# Editing a minibinder against a bacterial NadR/Ttd14 AAA domain protein

The target is a bacterial NadR/Ttd14 AAA domain-containing protein, and the sequence here may be just one domain of it. The binding site is a mostly helical surface, rich in leucines and bordered by polar and charged residues.

Target sequence: MKRISVVGPESSGKTTLTKYLSKTLKCNYSEEYARTYLDKKETYDVHDLIKIAKEQNRIITNNIKKGNDYFIADTSCLVIELWSRIKFNHVDVDLKYLSLNENFDFYLLCKPDIPWEKDRLRENPNDRDDIFNVYERTLKKRNLNYKIVEGSLLERLLTALDFIKN

Starting minibinder, 80 residues: MREKGEGMRKLEEIIEKYREKLKTKSKEDRIEIIEEALRELFDAAENRSGHRKYGLSEDIIYRLLKELMAIVKEEFRERN

Computed backbone of the complex, before any changes:
């Protein structure tokens, strides 16, 4: 089984790429649990991120047991680790452990070249570029097998397929 | 085999339809047209009503995506 993690800043096209890639490879994918967990919360802290990471890891592990040739995770514990570092300047030891012990064969790093709606989160577009750089530096530092995907959905999908199948 | 031609013919018709649309559209419209093409292509390839008796493989889908990309690059290059 080849395990694929789709990572990157918010609004960088992770979910759309995941859905189309899963249709092409005819495989299962896991959704980002954080969206479900935070749906009714106005605020959250480091403890919420630990709970999210534990559940995300459980979802991924259960999907891997289903025995397909490929599996795609929309988000992974690496994403939640970097989220905790950026938002709270702190990463709990359990969260770090989950992130370091994930076993993905491929990482697809989504570039945030899609317009972001500033008023929704009160963040500016430059934060996404900085967050993207944190992702890339982390992937390099950990010697993880990654490829940047950028441009149109078609371009991203082909880049991902070329990377995964070659 | 040749008996699976209806499915491939449908997909080839989709590719040609979007080739024609891309010839006349602005750069901004092309993004929407490419996404529309992807949705239509995957809907046609999936055949949700049927058990996929002919089964479009991932290799065939990948080839069709490359063909679509070649069309997009051709149209960009000739207009720039």
């Amino acid at each position: 089984m080849k395990r694929i993690s789709v990572v990157g800043p918010e609004s960088s096209g992770k979910t759309t790429l995941t859905k189309y890639l899963s249709k092409t490879l005819k495989c299962n994918y896991s959704e980002e649990y954080a969206r479900t967990y935070l749906d009714k919360k106005e605020t959250y802290d480091v403890h919420d991120l630990i709970k999210i990471a534990k559940e995300q890891n459980r979802i991924i592990t259960n999907n891997i047991k289903k025995g397909n040739d490929y599996f795609i995770a929309d988000t992974s514990c690496l994403v939640i680790e970097l989220w905790s570092r950026i938002k709270f300047n702190h990463v709990d030891v359990d969260l770090k452990y989950l992130s370091l012990n994930e076993n993905f064969d491929f990482y697809l790093l989504c570039k945030p070249d899609i317009p972001w709606e500033k008023d929704r989160l009160r963040e500016n577009p430059n934060d996404r570029d900085d967050i993207f750089n944190v992702y890339e530096r982390t992937l390099k530092k950990r010697n993880l097998n990654y490829k940047i995907v950028e441009g149109s959905l078609l371009e991203r999908l082909l880049t991902a397929l070329d990377f995964i199948k070659n | 085999m040749r008996e699976k031609g209806e499915g491939m013919r449908k997909l080839e018709e989709i590719i040609e339809k979007y080739r024609e649309k891309l010839k006349t559209k602005s750069k901004e419209d092309r993004i929407e047209i490419i996404e529309e093409a992807l949705r239509e292509l995957f809907d046609a390839a999936e055949n949700r009503s049927g058990h996929r008796k002919y089964g479009l493989s991932e290799d065939i889908i990948y080839r069709l995506l490359k063909e679509l990309m070649a069309i997009v690059k051709e149209e960009f290059r000739e207009r720039n």

Nothing here is measured in an experiment: every structure and binding effect is a computational prediction.

At the start, the binder's second and third helices cover target Leu153, Leu154, Leu157, Leu158 and Leu161. The binder also meets target Tyr20, Lys23, Thr24 and Lys26, along with Glu155, Asp162 and Lys165. Each design below edits the incumbent, meaning the best binder so far.

Design 1. Against the target, the p.Glu58Asp + p.Tyr62Pro form is predicted to perform far worse than the incumbent. In the binder's third helix, Glu58 ordinarily forms a salt bridge with target Lys165, while Tyr62 covers target Leu158, Leu161 and Lys165 and hydrogen-bonds to Asp162. The variant has no reliable placement. Proline removes the ring and probably disrupts the helix, though the shorter acid may also contribute.

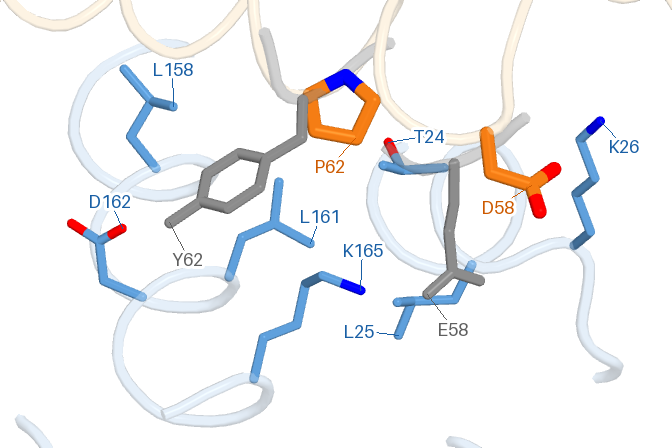
p.Tyr62Pro + p.Glu58Asp overlaid on the earlier pose, with old side chains gray, new ones orange, and target residues including Leu158, Asp162 and Lys165 blue. These views use one predicted model apiece and draw its polar contacts as dashes; only those that persist from model to model count as bonds in the text.

Design 2. p.Leu38Ile + p.Glu46Arg seems to diminish predicted affinity sharply. In the incumbent's second helix, Leu38 rests against target Leu153 and Leu154, and Glu46 grazes target Lys23. No dependable complex emerges after the edits. Isoleucine branches closer to the backbone and may fit the leucines poorly, while arginine brings positive charge near a lysine.

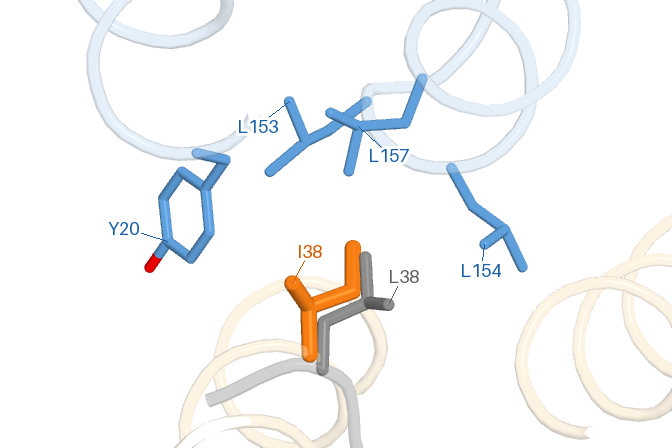
p.Leu38Ile beside target Tyr20, Leu153, Leu154 and Leu157.

Design 3. If I had to sum up the prediction for p.Arg39Leu + p.Leu68Ile in a word, it'd be worse, and by a lot. Binder Arg39 only brushes target Tyr20, and binder Leu68 leans on target Leu154. The variant cannot be positioned with confidence, and those modest contacts don't readily explain so large a drop.

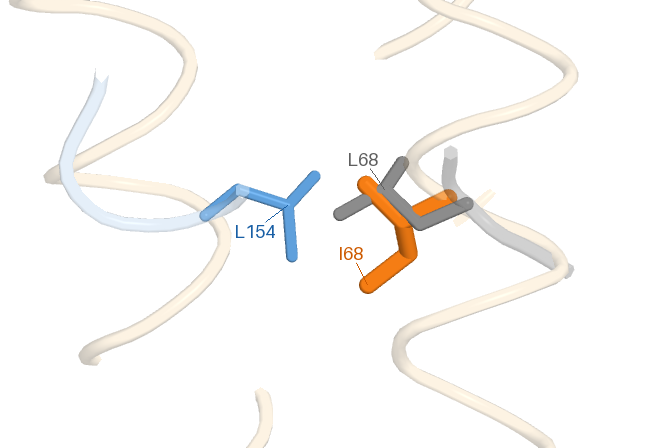
p.Leu68Ile beside target Leu154.

Design 4. What p.Leu38Asn + p.Glu46Pro + p.Lys66His + p.Val72Ala does, basically, is greatly reduce predicted binding. Binder Glu46, Lys66 and Val72 only skim the target, but Leu38 sits against target Leu153 and Leu154. A polar amide there and a proline in the same helix are both plausible reasons why the variant finds no clear binding mode.

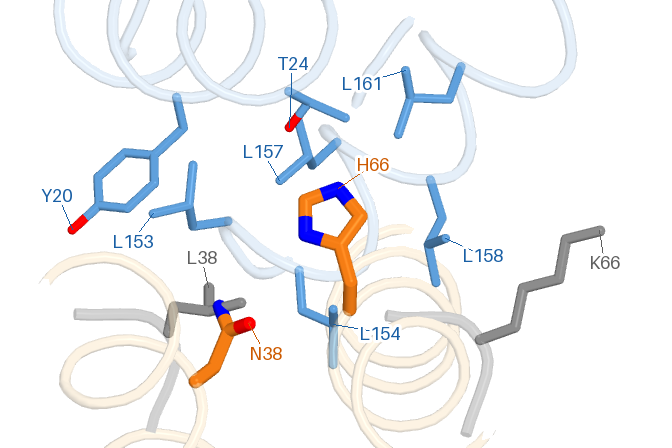
p.Leu38Asn + p.Lys66His overlaid on the earlier pose, near target Leu153, Leu154 and Leu158.

Design 5. The p.Lys66Thr + p.Leu68Ser form is expected to perform much worse than the incumbent. Binder Lys66 lightly touches target Leu158, and binder Leu68 helps cover target Leu154. The new arrangement is uncertain, but small, polar serine would probably leave that leucine less well buried.

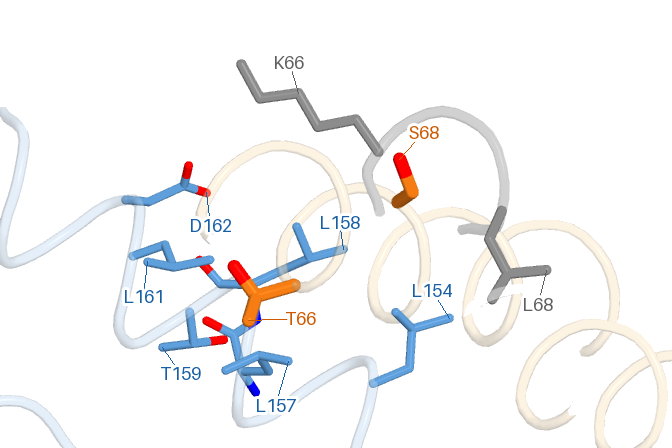
p.Leu68Ser + p.Lys66Thr overlaid on the earlier pose, near target Leu154, Leu158 and Asp162.

Design 6. p.Arg39Lys + p.Phe42Lys + p.Leu56Arg + p.Met69Ala seems to weaken modelled affinity severely. The incumbent's Phe42 nestles among target Tyr20, Lys23, Thr24 and Leu157, and its Met69 spans target Leu154, Glu155 and Leu158. No convincing fit remains. Losing both hydrophobic side chains could explain that, as could adding positive charge near target Lys23 and Lys26.

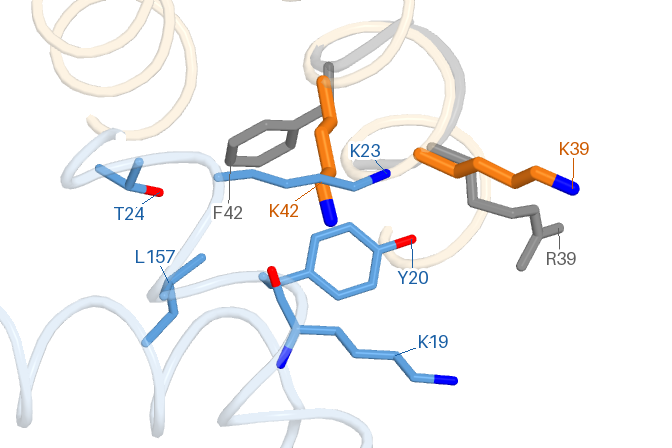
p.Phe42Lys + p.Arg39Lys overlaid on the earlier pose, near target Tyr20, Lys23, Thr24 and Leu157.

Design 7. Summed up briefly, the prediction for p.Phe42Tyr + p.Asp59Arg + p.Tyr62Phe + p.Leu65Val is far worse. Binder Asp59 pairs with target Lys165, which arginine would tend to repel. Binder Leu65 reaches target Leu154, Leu157 and Leu158, a stretch for the shorter valine. With both aromatic residues changing too, and no trustworthy structure, the cause stays open.

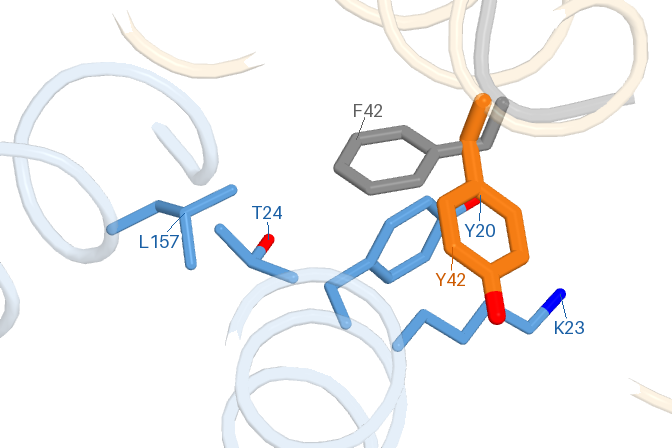
p.Phe42Tyr overlaid on the earlier pose, near target Tyr20, Lys23, Thr24 and Leu157.

Design 8. What p.Leu56Val + p.Glu58Ser + p.Tyr62Phe + p.Lys73Arg does, basically, is boost predicted binding. Binder position 58 trades its salt bridge with target Lys165 for a serine hydrogen bond to the backbone of target Thr24. Phe62 keeps the ring's packing but cannot hydrogen-bond to target Asp162. In the binder's loop, position 56 loses its backbone bond to target Lys26, while unedited Arg52 now lies against that lysine and hydrogen-bonds to the backbone of target Lys23 and Thr24. Binder position 73 makes no lasting contact either way. The new bonds to the target's backbone may outweigh the losses. All four edits carry forward into the new incumbent.

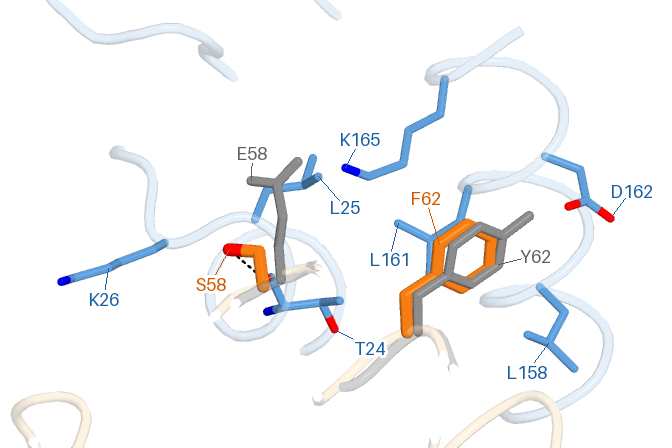
p.Tyr62Phe + p.Glu58Ser with target Thr24, Leu158, Leu161, Asp162 and Lys165.

Design 9. Against the target, the p.Phe42Tyr + p.Arg52Tyr + p.Phe62Glu + p.Leu65Ile form is computed to perform far worse than the incumbent. Binder Tyr42 adds a hydrogen bond to target Thr24, Tyr52 preserves the bonds to the target's backbone, and Glu62 gains a salt bridge with target Lys165. However, binder position 62 lets go of target Leu158, and position 65 loses target Leu154. Extra polar contacts, including new ones to target Lys26, apparently don't pay for uncovering the leucines.

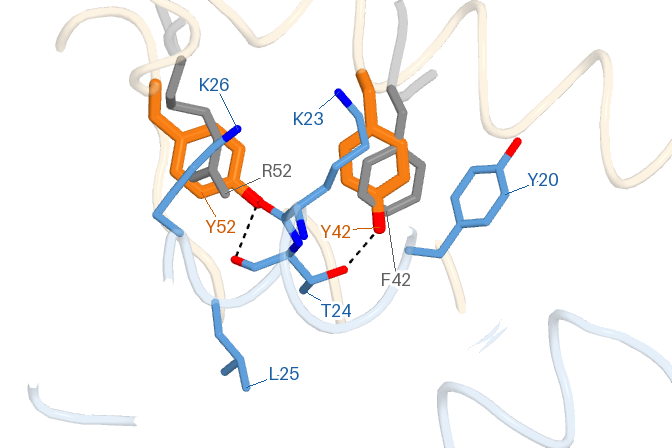
p.Phe42Tyr + p.Arg52Tyr with target Tyr20, Lys23, Thr24 and Lys26.

Design 10. p.Ile60Gln + p.Phe62Tyr seems to enhance predicted affinity. Restoring the binder's tyrosine recovers the hydrogen bond to target Asp162 while keeping a ring over target Leu158, Leu161 and Lys165. Binder Phe42 and Leu65 regain target Leu157, and the backbone of Val56 bonds to target Lys26 as binder Arg52 disengages. The hydroxyl is a tempting explanation, but Gln60 could help indirectly, although neither it nor the isoleucine it replaces holds onto the target. This design becomes the incumbent.

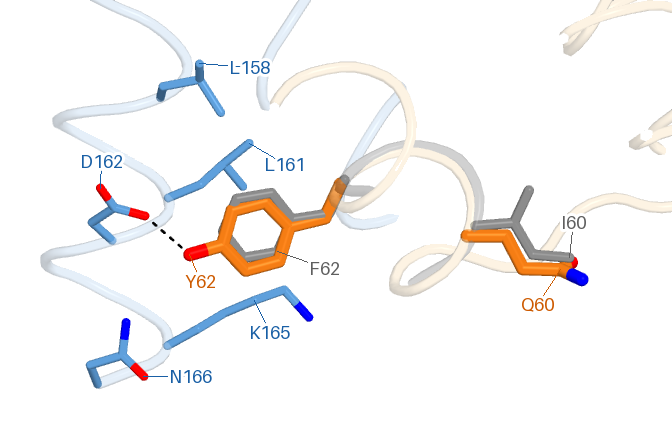
p.Phe62Tyr + p.Ile60Gln with target Leu158, Leu161, Asp162 and Lys165.

Design 11. If I had to put the computed result of p.Tyr62Phe + p.Leu65Tyr in a word, it'd be worse. Binder Tyr65 keeps leucine's partners, reaches target Leu161 and hydrogen-bonds to target Thr24. Meanwhile, binder position 62 loses its hydrogen bond to target Asp162, Phe42 leaves target Leu157, and the binder's loop switches its grip from Val56 to Arg52. The bulkier residue at 65 may gain its contacts at its neighbors' expense.

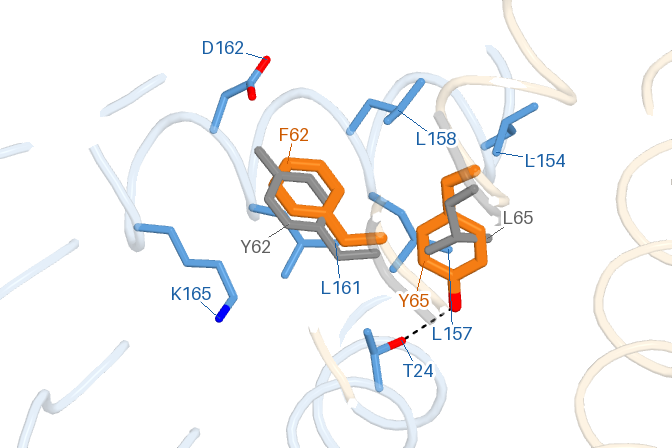
p.Leu65Tyr + p.Tyr62Phe with target Thr24, Leu157, Leu161 and Asp162.

Design 12. What p.Ile31Glu + p.Leu65Tyr does is cut predicted binding drastically. Tyrosine again replaces the binder leucine facing target Leu154, Leu157 and Leu158, and this time the complex is poorly defined. Binder Ile31 has no persistent target contact, so a charge there may act by unsettling the binder's own fold.

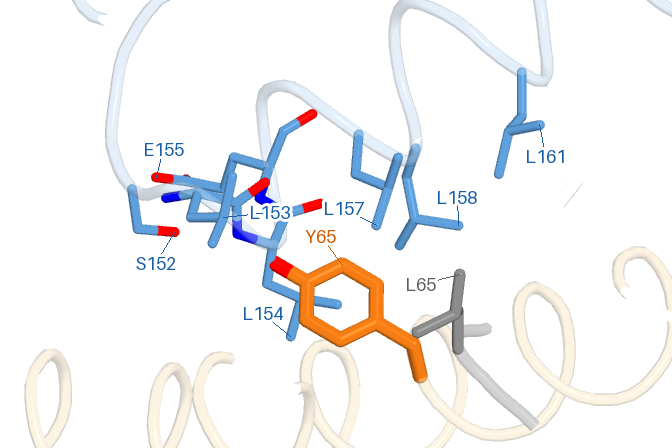
p.Leu65Tyr overlaid on the earlier pose, near target Leu154, Leu157 and Leu158.

Design 13. The p.Leu38Phe + p.Ser57His form is predicted to fall far short of the incumbent. Binder Phe38 meets target Leu153 and Leu154 just as leucine does, and His57 in the loop loses only serine's faint touch on target Lys26. The ring may be an awkward shape here, but the contacts don't explain the result.

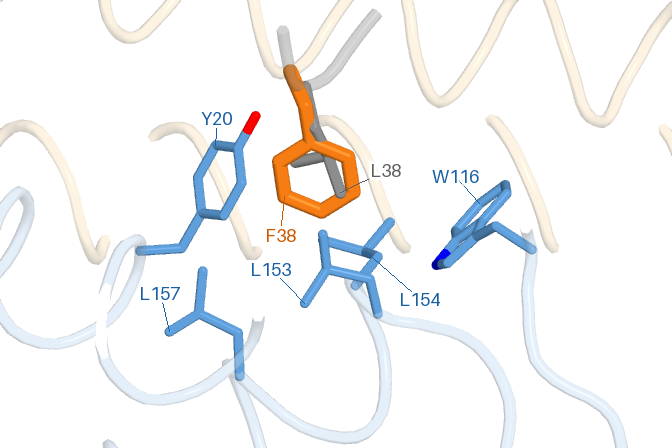
p.Leu38Phe with target Tyr20, Trp116, Leu153, Leu154 and Leu157.

Design 14. p.Phe42Ile + p.Glu46Tyr + p.Leu65Asn + p.Met69Leu seems to diminish computed affinity greatly. The edits remove the binder's ring beside target Tyr20, give up the incumbent's salt bridge from Glu46 to target Lys23, and shorten the reach of position 69. They also put a polar amide opposite the target's leucines. Any of these could help explain why the variant has no settled position.

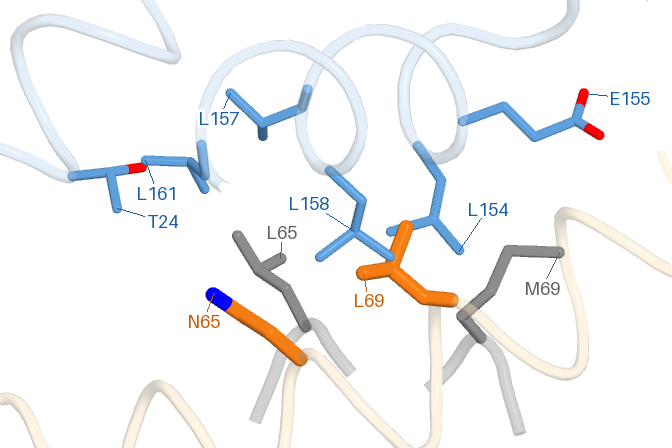
p.Leu65Asn + p.Met69Leu overlaid on the earlier pose, near target Leu154, Glu155, Leu157 and Leu158.

Design 15. In a word, the prediction for p.Phe42Tyr + p.Glu46Asp + p.Val56Gln + p.Tyr62Phe is worse. Binder Tyr42 gains a hydrogen bond to target Thr24, but both it and Leu65 lose target Leu157. The shorter Asp46 no longer bridges to target Lys23, and Phe62 drops the hydrogen bond to target Asp162. Binder Gln56 retains the backbone bond to target Lys26. Together, the losses probably outweigh the gain.

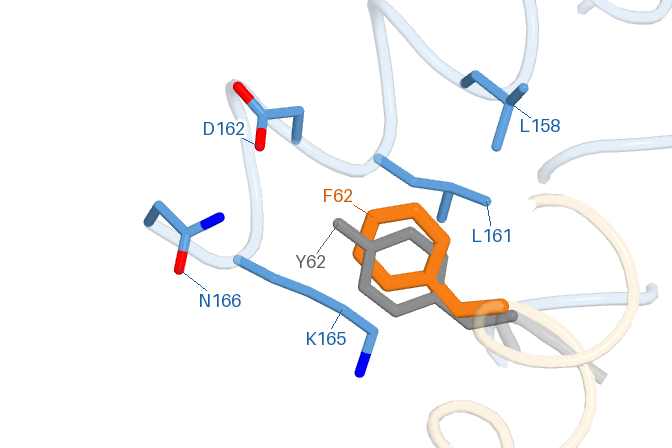
p.Tyr62Phe with target Leu158, Leu161, Asp162 and Lys165.

Design 16. What p.Glu28Arg + p.Leu38Lys + p.Ser58Ile + p.Ile61Glu does, basically, is reduce expected binding steeply. Binder Glu28 has no stable target partner, but Leu38 meets the target's leucines, Ile61 rests on target Thr24, and Ser58 bonds to that threonine's backbone. The variant yields no credible docking, perhaps because it puts charges into packed positions and removes the serine hydroxyl.

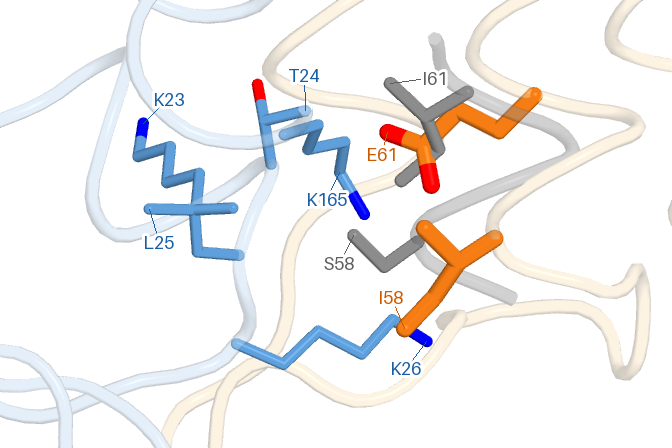
p.Ser58Ile + p.Ile61Glu overlaid on the earlier pose, near target Thr24, Lys26 and Lys165.

Design 17. Against the target, the p.Leu65Tyr + p.Met69Arg form is modelled as much worse than the incumbent. Binder Leu65 and Met69 jointly cover target Leu154 and Leu158. Arginine could in principle pair with target Glu155, but no reliable structure supports that. Added bulk and charge likely suit this hydrophobic patch poorly.

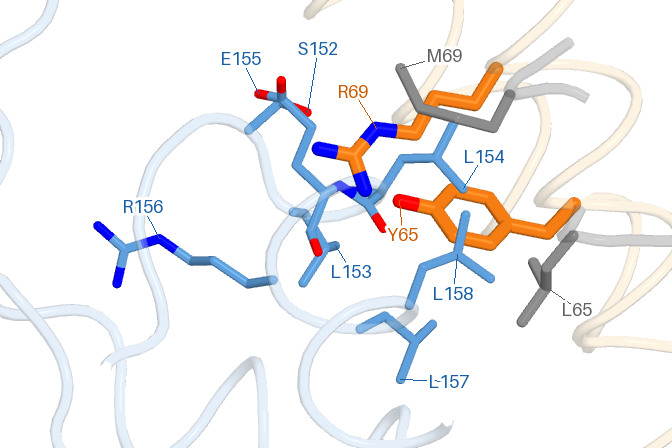
p.Leu65Tyr + p.Met69Arg overlaid on the earlier pose, near target Leu154, Glu155 and Leu158.

Design 18. p.Leu38Asp + p.Tyr62Arg + p.Lys66Arg + p.Leu68Ile seems to lower predicted affinity by a wide margin. The edits at binder positions 66 and 68 preserve their chemical character, but those at 38 and 62 place charges opposite target Leu153, Leu154, Leu158 and Leu161. Where the variant would sit is unclear, and the cost of burying those charges is a plausible reason.

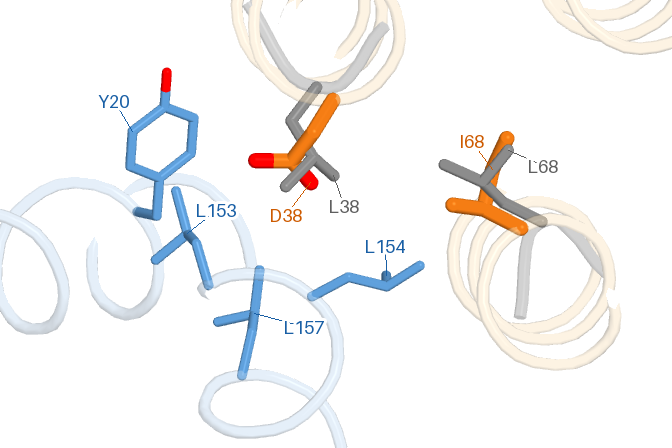
p.Leu38Asp + p.Leu68Ile overlaid on the earlier pose, near target Tyr20, Leu153, Leu154 and Leu157.

The best binder overall is design 10, which has a confidently modelled interface and is predicted to be far better than the start. Its net edits are p.Leu56Val + p.Glu58Ser + p.Ile60Gln + p.Lys73Arg, with position 62 back at tyrosine.

Final sequence: MREKGEGMRKLEEIIEKYREKLKTKSKEDRIEIIEEALRELFDAAENRSGHRKYGVSSDQIYRLLKELMAIVREEFRERN

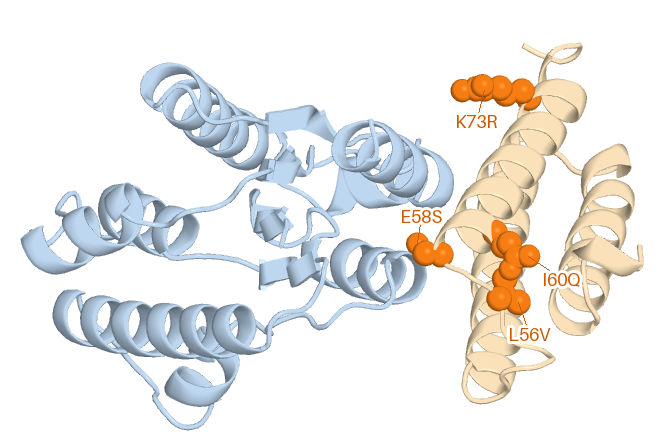
The final complex, with the target pale blue, the binder pale orange and side chains that differ from the start as orange spheres.

So what does this target want? The predictions favor a hydrophobic face over its leucines, supplied by binder Ile34, Leu38, Leu65, Leu68 and Met69, with Phe42 and Ile61 extending the cover to target Thr24. Every design that replaces Leu38, Phe42, Leu65, Leu68 or Met69 fares worse, though always in company with other edits. At binder position 62 they favor an aromatic ring. Phenylalanine can serve, but the best design uses tyrosine, which also hydrogen-bonds to target Asp162.

Around that face, the favored arrangement has a small hydrogen-bond donor, binder Ser58, at the backbone of target Thr24. Acids at binder positions 46 and 59 face target Lys23 and Lys165, and the loop's backbone meets target Lys26. The predictions argue against prolines in the binding helices, charged or small polar side chains opposite the leucines, and new polar contacts that come at the cost of hydrophobic packing.